# Nanobody mutations against a Chloroflexota hydroxylase

The target is a hydroxylase from Chloroflexota: MTNERSLDEKLLEEGADWIAEMVSEELGGFIPSELCDLVMQAELKIRTETGDLLMDHDSMAERIMEIFIADPEVPTQDGAVSAFIVREILHWEDEFRSMAGHPRRVRG

The starting nanobody, numbered sequentially along its chain: EVQLVESGGGLVQAGGSLRLSCAASGFTVRSYQMDWYRQAPGKQRVVVASIQRNGRKRYSNSVKGRFTISRDNAKNTVYLQMNSLKPEDTAVYYCAAYKPDLANLKLKIYWGQGTQVTVSS

Co-folded model of the target and the binder:
Amino acid sequence: MTNERSLDEKLLEEGADWIAEMVSEELGGFIPSELCDLVMQAELKIRTETGDLLMDHDSMAERIMEIFIADPEVPTQDGAVSAFIVREILHWEDEFRSMAGHPRRVRG
Amino acid sequence: EVQLVESGGGLVQAGGSLRLSCAASGFTVRSYQMDWYRQAPGKQRVVVASIQRNGRKRYSNSVKGRFTISRDNAKNTVYLQMNSLKPEDTAVYYCAAYKPDLANLKLKIYWGQGTQVTVSS
């Protein structure tokens, strides 16, 4: 648990606030840290279940949006949570990972 | 059970001030991002101020410099101090909290009932 969970899940927990700040500043928006938590957790689950550790951000965002659209509490209508926002979160997650010394490759 | 209850709205003349309160129960406001939204007649609900769980604050351009979001963890309450009010600030104001369920990949957004702010010219 600790060693297998610790690195990626520590990055997910430590990075969510920073990612939310970066996306919010870039877009002039109000991205909740909790959305970033959720996106990163969904990404981890998808990579684990598919075995595709290199899945590109567009494909990942599409799969994550499928999860969010099924949840009526997530505001996917009107663009408040969109594939574009999810892709930006994934981009800044990769930047955070690189800064933390744990970079990840993705296709494209 | 999570509840958010807004108060402090009312009628005020342009240039005046109001302080909105959002009293929370069922969770700790310190642990979650808390937002103030507003909804003007005939328009979509939009965020105007945000305080992240780490205390970082953000504001929409339309209210920056005039509104201040703050949090009193001892009272489990979030505030919106609104100064230099304009008729365009007239809206129902809502507070919101974002609670994730990471195990089930869900995000629940809790809303208060809203409090009306009316700014007369």

All structures and binding outcomes here are computed predictions rather than measurements.

## Tyr59 to Leu, Tyr98 to Val, Leu105 to Phe, Leu107 to Arg

How does this candidate fare against the starting nanobody? It is predicted to fare far worse, so the start remains the current lead.

In the starting binder's CDR3, Tyr98 rests on target Pro32 and Glu34, Leu105 among Leu38, Gln41, Ala42, Lys45 and Ile67, and Leu107 on Leu35. CDR2's Tyr59 only grazes target Phe30. The candidate cannot be placed reliably, so disrupted CDR3 packing is only an inference.

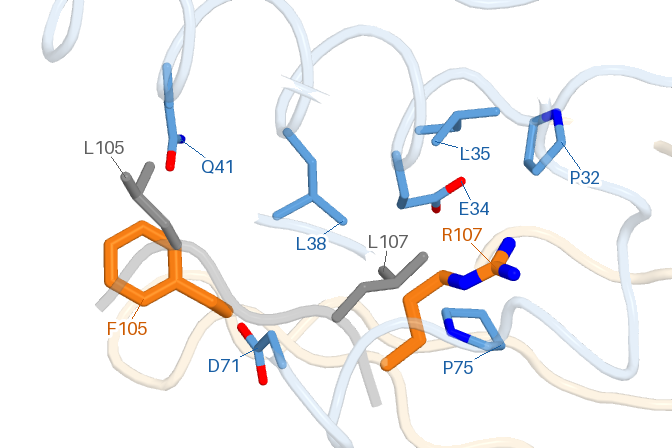
Leu105 to Phe and Leu107 to Arg, with old side chains gray, new ones orange and target residues, including Leu35 and Leu38, blue. Throughout, dashed lines are the polar contacts of just the one model drawn; the text goes by what most predictions agree on, which may be fewer bonds.

## Gln33 to Val, Lys108 to His

Would these mutations hurt the binder's grip? No, predicted binding holds steady, and the lead stays.

In CDR1, Val33 loses glutamine's hydrogen bond to the target's Ser33 backbone but keeps its own backbone bond to Glu34. In CDR3, His108 gives up a salt bridge to target Glu73, which may be dispensable or offset by valine's added packing on Glu34.

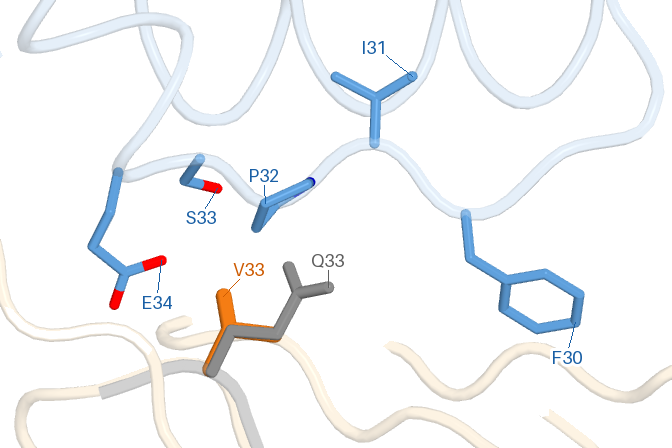
Gln33 to Val beside target Pro32, Ser33 and Glu34.

## Asn54 to Ile, Lys106 to Leu

Which binds more strongly, this candidate or the current lead? The lead does, in the prediction.

Ile54 in CDR2 leans on target Asp17, which asparagine only brushes, and Leu106 in CDR3 meets target Asp71 as lysine does. Both put hydrocarbon against a carboxylate, probably a poor trade for polar groups.

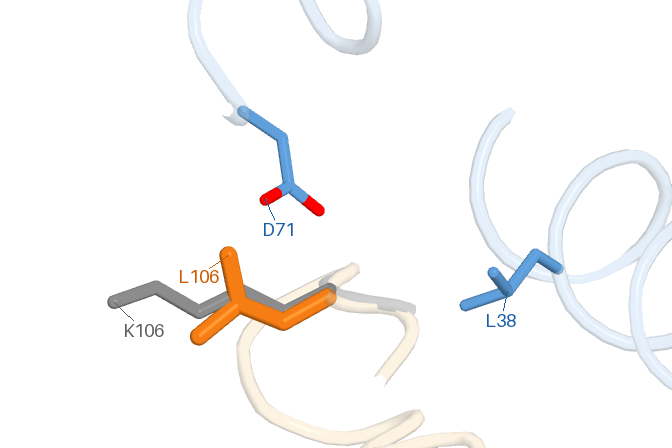
Lys106 to Leu near target Leu38 and Asp71.

## Gln52 to Met, Asn54 to Ser, Arg58 to Asn, Leu107 to Ile

How does this combination compare with the current lead? It is predicted to fare worse.

In CDR2, Met52 settles against target Ala20 and Glu21, while Ser54 finds no lasting partner. Asn58 keeps target Phe30 but loses arginine's hydrogen bonds to the Ser24 and Gly29 backbones. Ile107 trades target Leu35 for Glu34, Leu38 and Val74. The new packing may not repay the loss of arginine's long reach.

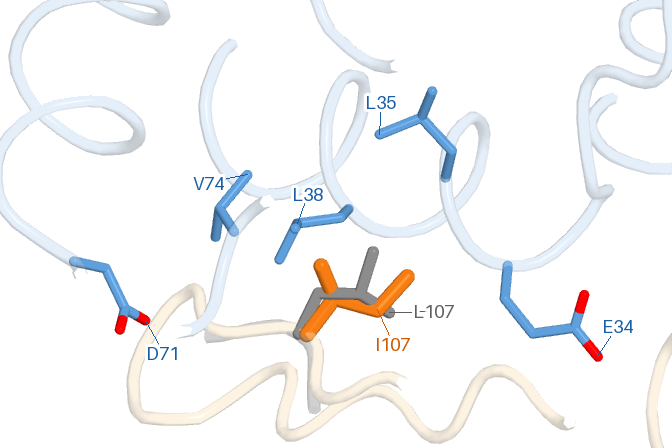
Leu107 to Ile among target Glu34, Leu35, Leu38 and Val74.

## Ser50 to Arg, Tyr98 to Val

Would this pair loosen the binder's hold? Yes, it is expected to weaken binding.

Arg50 in CDR2 meets target Phe30, just as serine does. The smaller Val98 keeps target Glu34 but loses Pro32, whose ring plausibly suits an aromatic neighbor. Elsewhere, binder Leu107 gains target Glu34 and Leu38, while binder Ile109 leaves target Pro75.

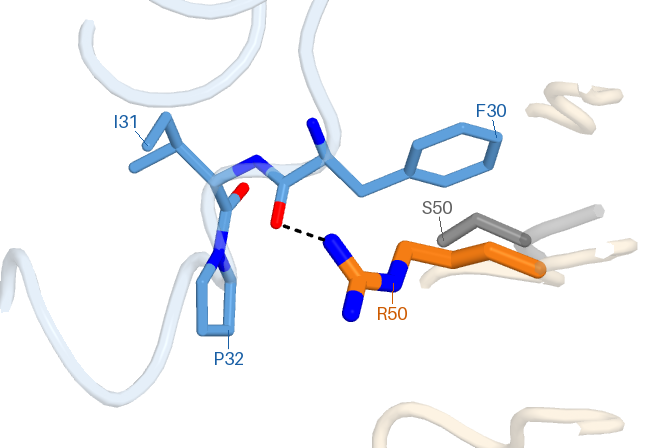
Ser50 to Arg beside target Phe30, Ile31 and Pro32.

## Arg53 to His, Arg58 to Asn

Which ranks higher, this candidate or the current lead? The lead is predicted to bind far more strongly.

In the lead's CDR2, Arg53 forms salt bridges with target Asp17 and Asp37, and Arg58 bonds to the target backbone. The candidate yields no trustworthy complex, but shorter, largely neutral side chains would probably struggle to keep those links.

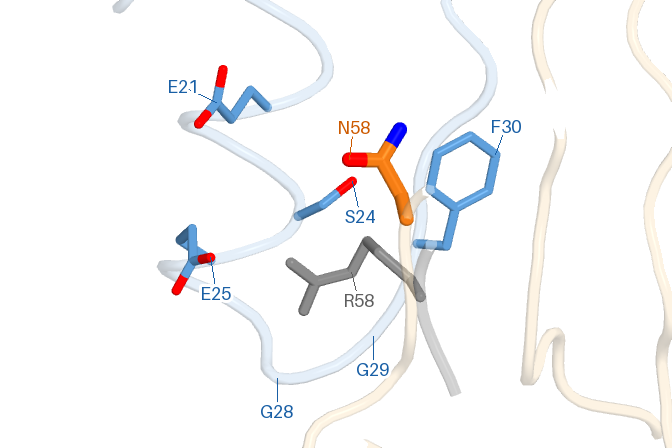
Arg58 to Asn with target Ser24, Gly29 and Phe30.

## Leu105 to Gln, Lys106 to Pro

How do these CDR3 mutations fare against the current lead? They fare far worse in the prediction.

Glutamine puts a polar amide where Leu105 meets target Leu38, Ala42 and Ile67. Proline replaces the lysine beside target Asp71 and restricts the backbone. Either could unsettle the loop, though the candidate's placement is too uncertain to tell.

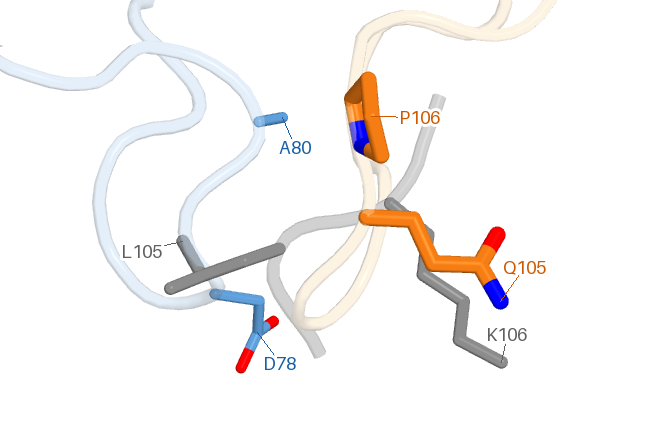
Leu105 to Gln and Lys106 to Pro near target Asp78 and Ala80, with the old binder laid onto the new pose.

## Tyr59 to Leu, Leu105 to Ile

Would these mutations hurt the grip? No, they are predicted to improve it, and this candidate becomes the current lead.

Leu59, like tyrosine, hardly reaches target Phe30. Ile105 retains target Gln41, Ala42 and Ile67 but leaves Lys45 and Leu38; binder Pro100 and Leu107 now cover the latter. A differently branched hydrophobic side chain may seat CDR3 better, although neither mutation is tested alone.

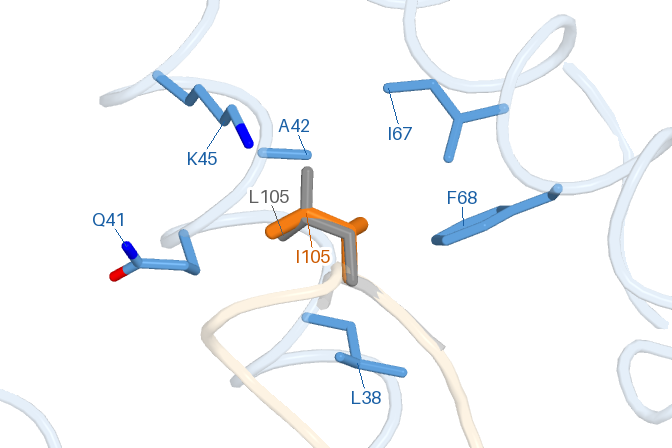
Leu105 to Ile among target Leu38, Gln41, Ala42 and Ile67.

## Tyr32 to Arg, Pro100 to Ala

Which binds more strongly, this candidate or the current lead? The candidate is predicted to, and it takes over as lead.

Position 32 in CDR1 skims target Glu34 before and after, and Ala100 in CDR3 keeps proline's contacts with target Glu34 and Leu38. Binder Gln52 gains a hydrogen bond to the backbone of target Asp17, while binder Arg53 loses packing there. These contacts do not clearly explain the gain; added positive charge or a freer loop might contribute.

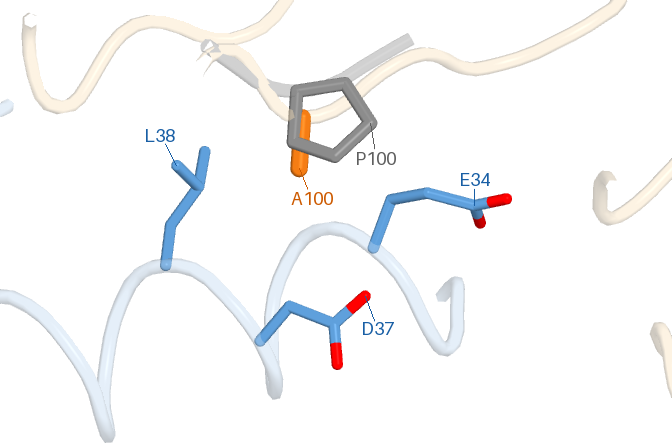
Pro100 to Ala beside target Glu34, Asp37 and Leu38.

## Arg32 to Lys, Arg53 to Gly, Arg58 to Pro, Tyr98 to Met

How does this set compare with the current lead? Its computed binding is far worse.

Gly53 forfeits the salt bridges to target Asp17 and Asp37, and Pro58 keeps target Phe30 but loses Ser24 and Glu25. Lys32 has no stable partner, while Met98 preserves tyrosine's contacts. Hydrogen bonds from binder Gln33 and Gln52 also disappear, suggesting a wider loss of polar anchoring.

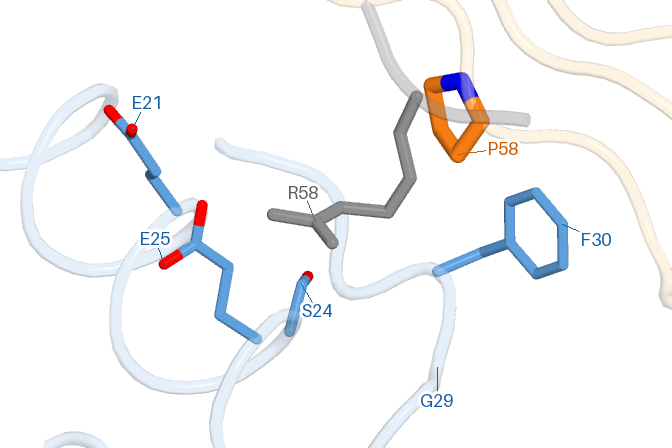
Arg58 to Pro near target Ser24, Glu25 and Phe30.

## Gln52 to Tyr, Arg56 to His, Leu59 to Tyr, Asp101 to Asn

Would this combination weaken the binder's hold? No, modelled binding improves, making this the current lead.

In CDR2, Tyr52 exchanges hydrogen bonds to target Asp17 and Ser33 for packing against Glu21, and His56 replaces a salt bridge to that glutamate with a hydrogen bond. Binder Asn54 gains bonds to target Asp17 and Glu21, and binder Gln33 to target Ser33. The restored Tyr59 and CDR3's Asn101 remain peripheral. The rearranged polar network may explain the gain.

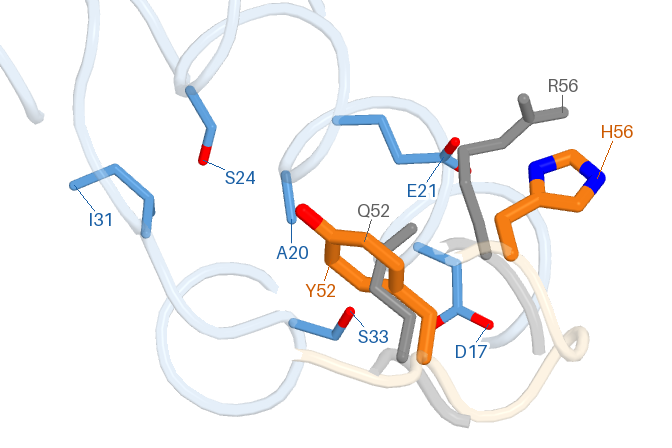
Gln52 to Tyr and Arg56 to His around target Asp17, Glu21 and Ser33.

## Tyr52 to Arg, Asn54 to Arg, Asn101 to Asp, Ile109 to Thr

Which holds the target better, this candidate or the current lead? The prediction favors the lead.

Arg52 gains a salt bridge to target Glu21 and hydrogen bonds to Ser24, Ile31 and Ser33. However, Arg54 loses the hydrogen bond to target Glu21, and CDR3's Thr109 loses a backbone bond to target Glu73. Asp101 stays marginal. Binder Leu107 also leaves target Glu73 and Val74, so the losses may outweigh the new bonds.

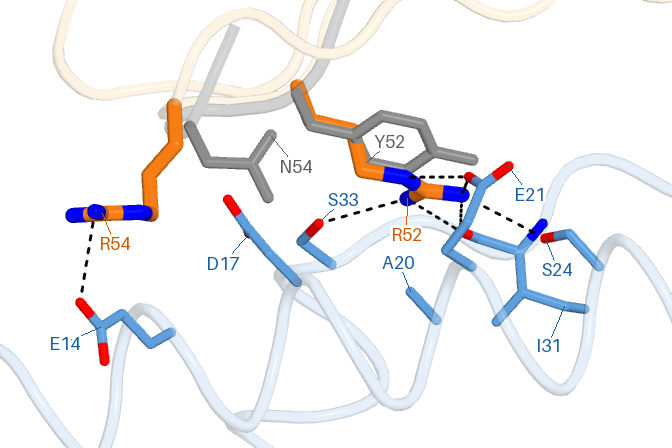
Tyr52 to Arg and Asn54 to Arg near target Glu14, Asp17 and Glu21.

## Tyr52 to Lys, Lys106 to Trp

How does this pair fare against the current lead? It is predicted to fare far worse.

Lys52 extends its packing from target Glu21 to Asp17 and Ala20 without forming a salt bridge. Trp106 only grazes target Asp71, lysine's partner, and binder Leu107 again leaves target Glu73 and Val74. The bulky ring may displace this stretch of CDR3.

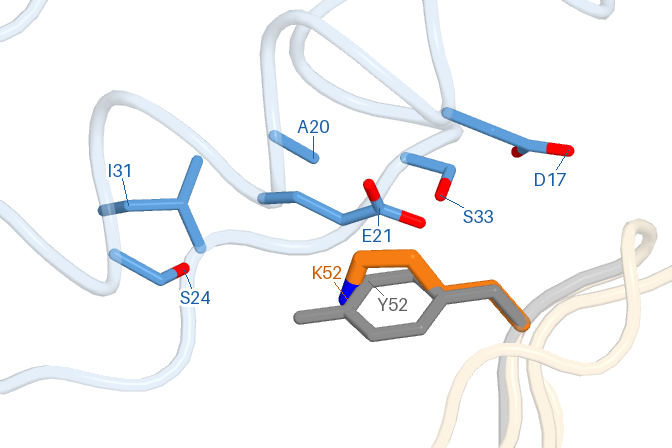
Tyr52 to Lys beside target Asp17, Ala20 and Glu21.

## Asn54 to His, Tyr98 to Trp

Would these larger side chains hurt the grip? Yes, they are expected to weaken it.

His54 preserves the hydrogen bonds to target Asp17 and Glu21, and Trp98 still covers target Pro32 and Glu34. Binder Arg53 even gains a salt bridge to target Glu13, while binder Ile105 and Leu107 lose target Leu38 and Glu73, respectively. These mixed changes offer no clear explanation.

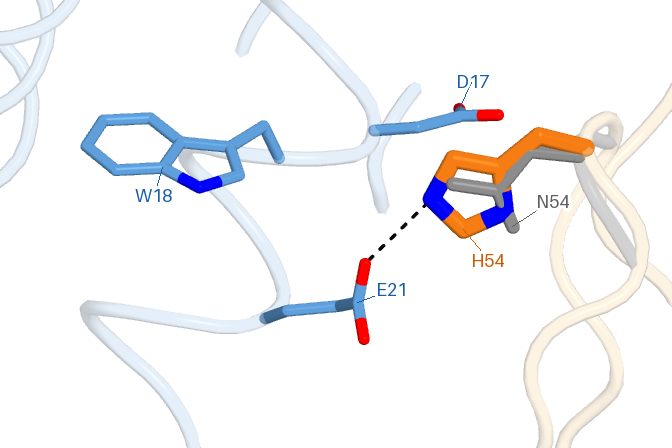
Asn54 to His with target Asp17, Trp18 and Glu21.

## Ala100 to Val, Ile109 to Tyr

Which binds more strongly, this candidate or the current lead? The lead does, by a large predicted margin.

Val100 keeps target Glu34 but loses Leu38. Tyr109 rests on target Pro75 in place of the backbone bond to Glu73. Binder Lys106 and Leu107 also lose contacts at target Asp71 and Glu73, suggesting that added bulk shifts CDR3 off this loop.

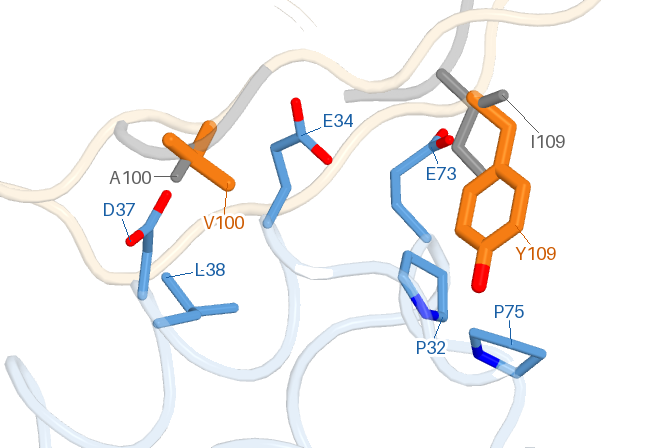
Ala100 to Val and Ile109 to Tyr with target Glu34, Leu38, Glu73 and Pro75.

## Arg58 to Leu, Leu102 to Val

How do these mutations compare with the current lead? Their predicted binding is worse.

Leu58 still meets target Phe30, but hydrocarbon cannot reproduce arginine's hydrogen bonds to Ser24 and Gly29 or its salt bridge to Glu25. In CDR3, the shorter Val102 keeps target Gln41 and loses Asp37. Either loss could matter.

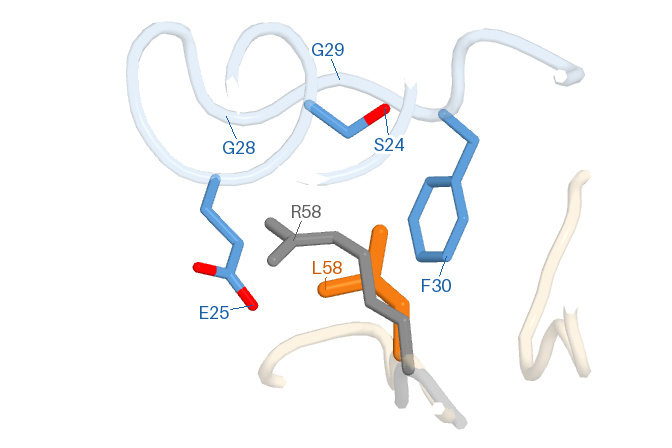
Arg58 to Leu near target Ser24, Glu25, Gly29 and Phe30.

## His56 to Arg, Ala100 to Trp, Asn101 to Met, Leu102 to Asn

Would this set loosen the binder's hold? Yes, computed binding weakens greatly.

Arg56 regains its salt bridge to target Glu21, and Trp100 reaches target Gln41 and hydrogen-bonds to Asp37. Meanwhile, Asn102 loses that aspartate and Met101 has no steady partner. Binder Asn54 loses its bond to target Glu21, and binder Leu107 leaves target Leu38. Tryptophan may gain its contacts by crowding its neighbors.

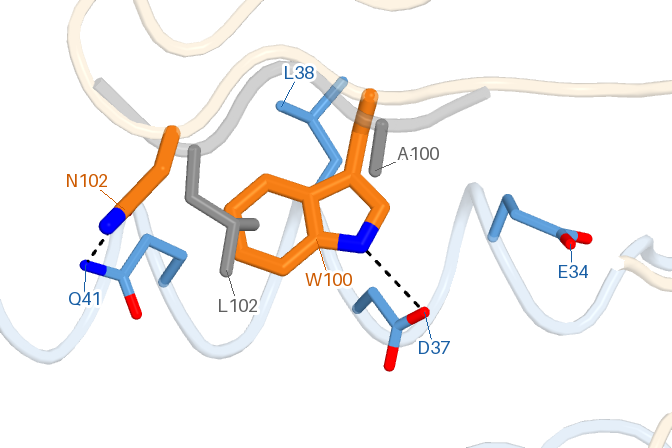
Ala100 to Trp and Leu102 to Asn beside target Asp37, Leu38 and Gln41.

## Gln33 to His, Ser50 to Trp

Which ranks higher, this candidate or the current lead? The lead is predicted to bind far more strongly.

His33 and Trp50 both press on target Phe30, as binder Asp35 and Tyr98 now do. His33 loses glutamine's backbone-mediated bonds to target Ser33 and Glu34, and binder Arg58 loses its bonds to target Ser24 and Gly29. Crowding around the phenylalanine plausibly displaces these polar links.

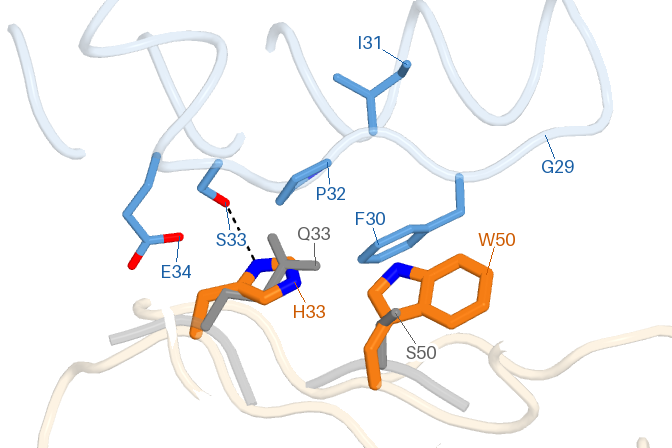
Gln33 to His and Ser50 to Trp around target Phe30, Pro32 and Ser33.

## The final design and what the target wants

The best design overall carries Tyr32 to Arg, Gln52 to Tyr, Arg56 to His, Pro100 to Ala, Asp101 to Asn and Leu105 to Ile. It is predicted to bind far better than the start.

Its sequence: EVQLVESGGGLVQAGGSLRLSCAASGFTVRSRQMDWYRQAPGKQRVVVASIYRNGHKRYSNSVKGRFTISRDNAKNTVYLQMNSLKPEDTAVYYCAAYKANLANIKLKIYWGQGTQVTVSS

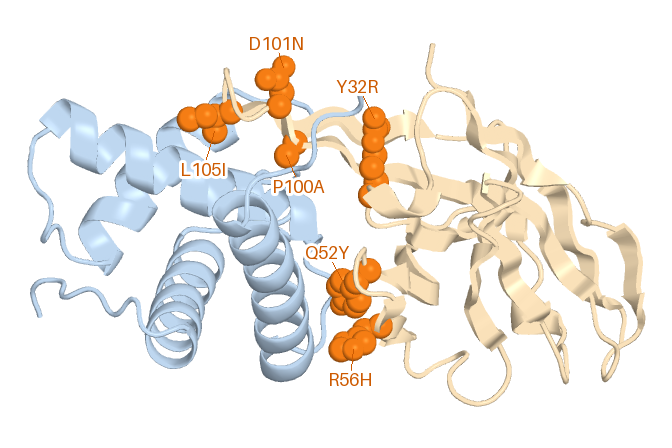
The final complex, with the target pale blue, the binder pale orange and side chains differing from the start as orange spheres.

Because mutations always come in groups, preferences at single positions are inferences. Against the target's acidic helices, the predictions favor a polar CDR2: Arg53 bridging target Asp17 and Asp37, and Arg58 reaching target Glu25, Phe30 and the nearby backbone. Around target Glu21, they favor binder Tyr52 for packing, with Asn54 and His56 for hydrogen bonds. Extra positive charge is no general remedy, since candidates with Arg or Lys at binder position 52 fall behind.

In CDR3, the predictions favor Tyr98 over target Pro32, a small Ala100, and aliphatic Leu102, Ile105 and Leu107 around target Leu38 and Gln41. Binder Lys106 and the backbones of Leu107 and Ile109 hold the target loop at Asp71 and Glu73.

They disfavor replacing the binder's Arg53 or Arg58, making positions 102, 105 or 107 polar, and adding bulk at 50, 100, 106 or 109. New contacts appear to be a poor bargain when they dislodge these anchors.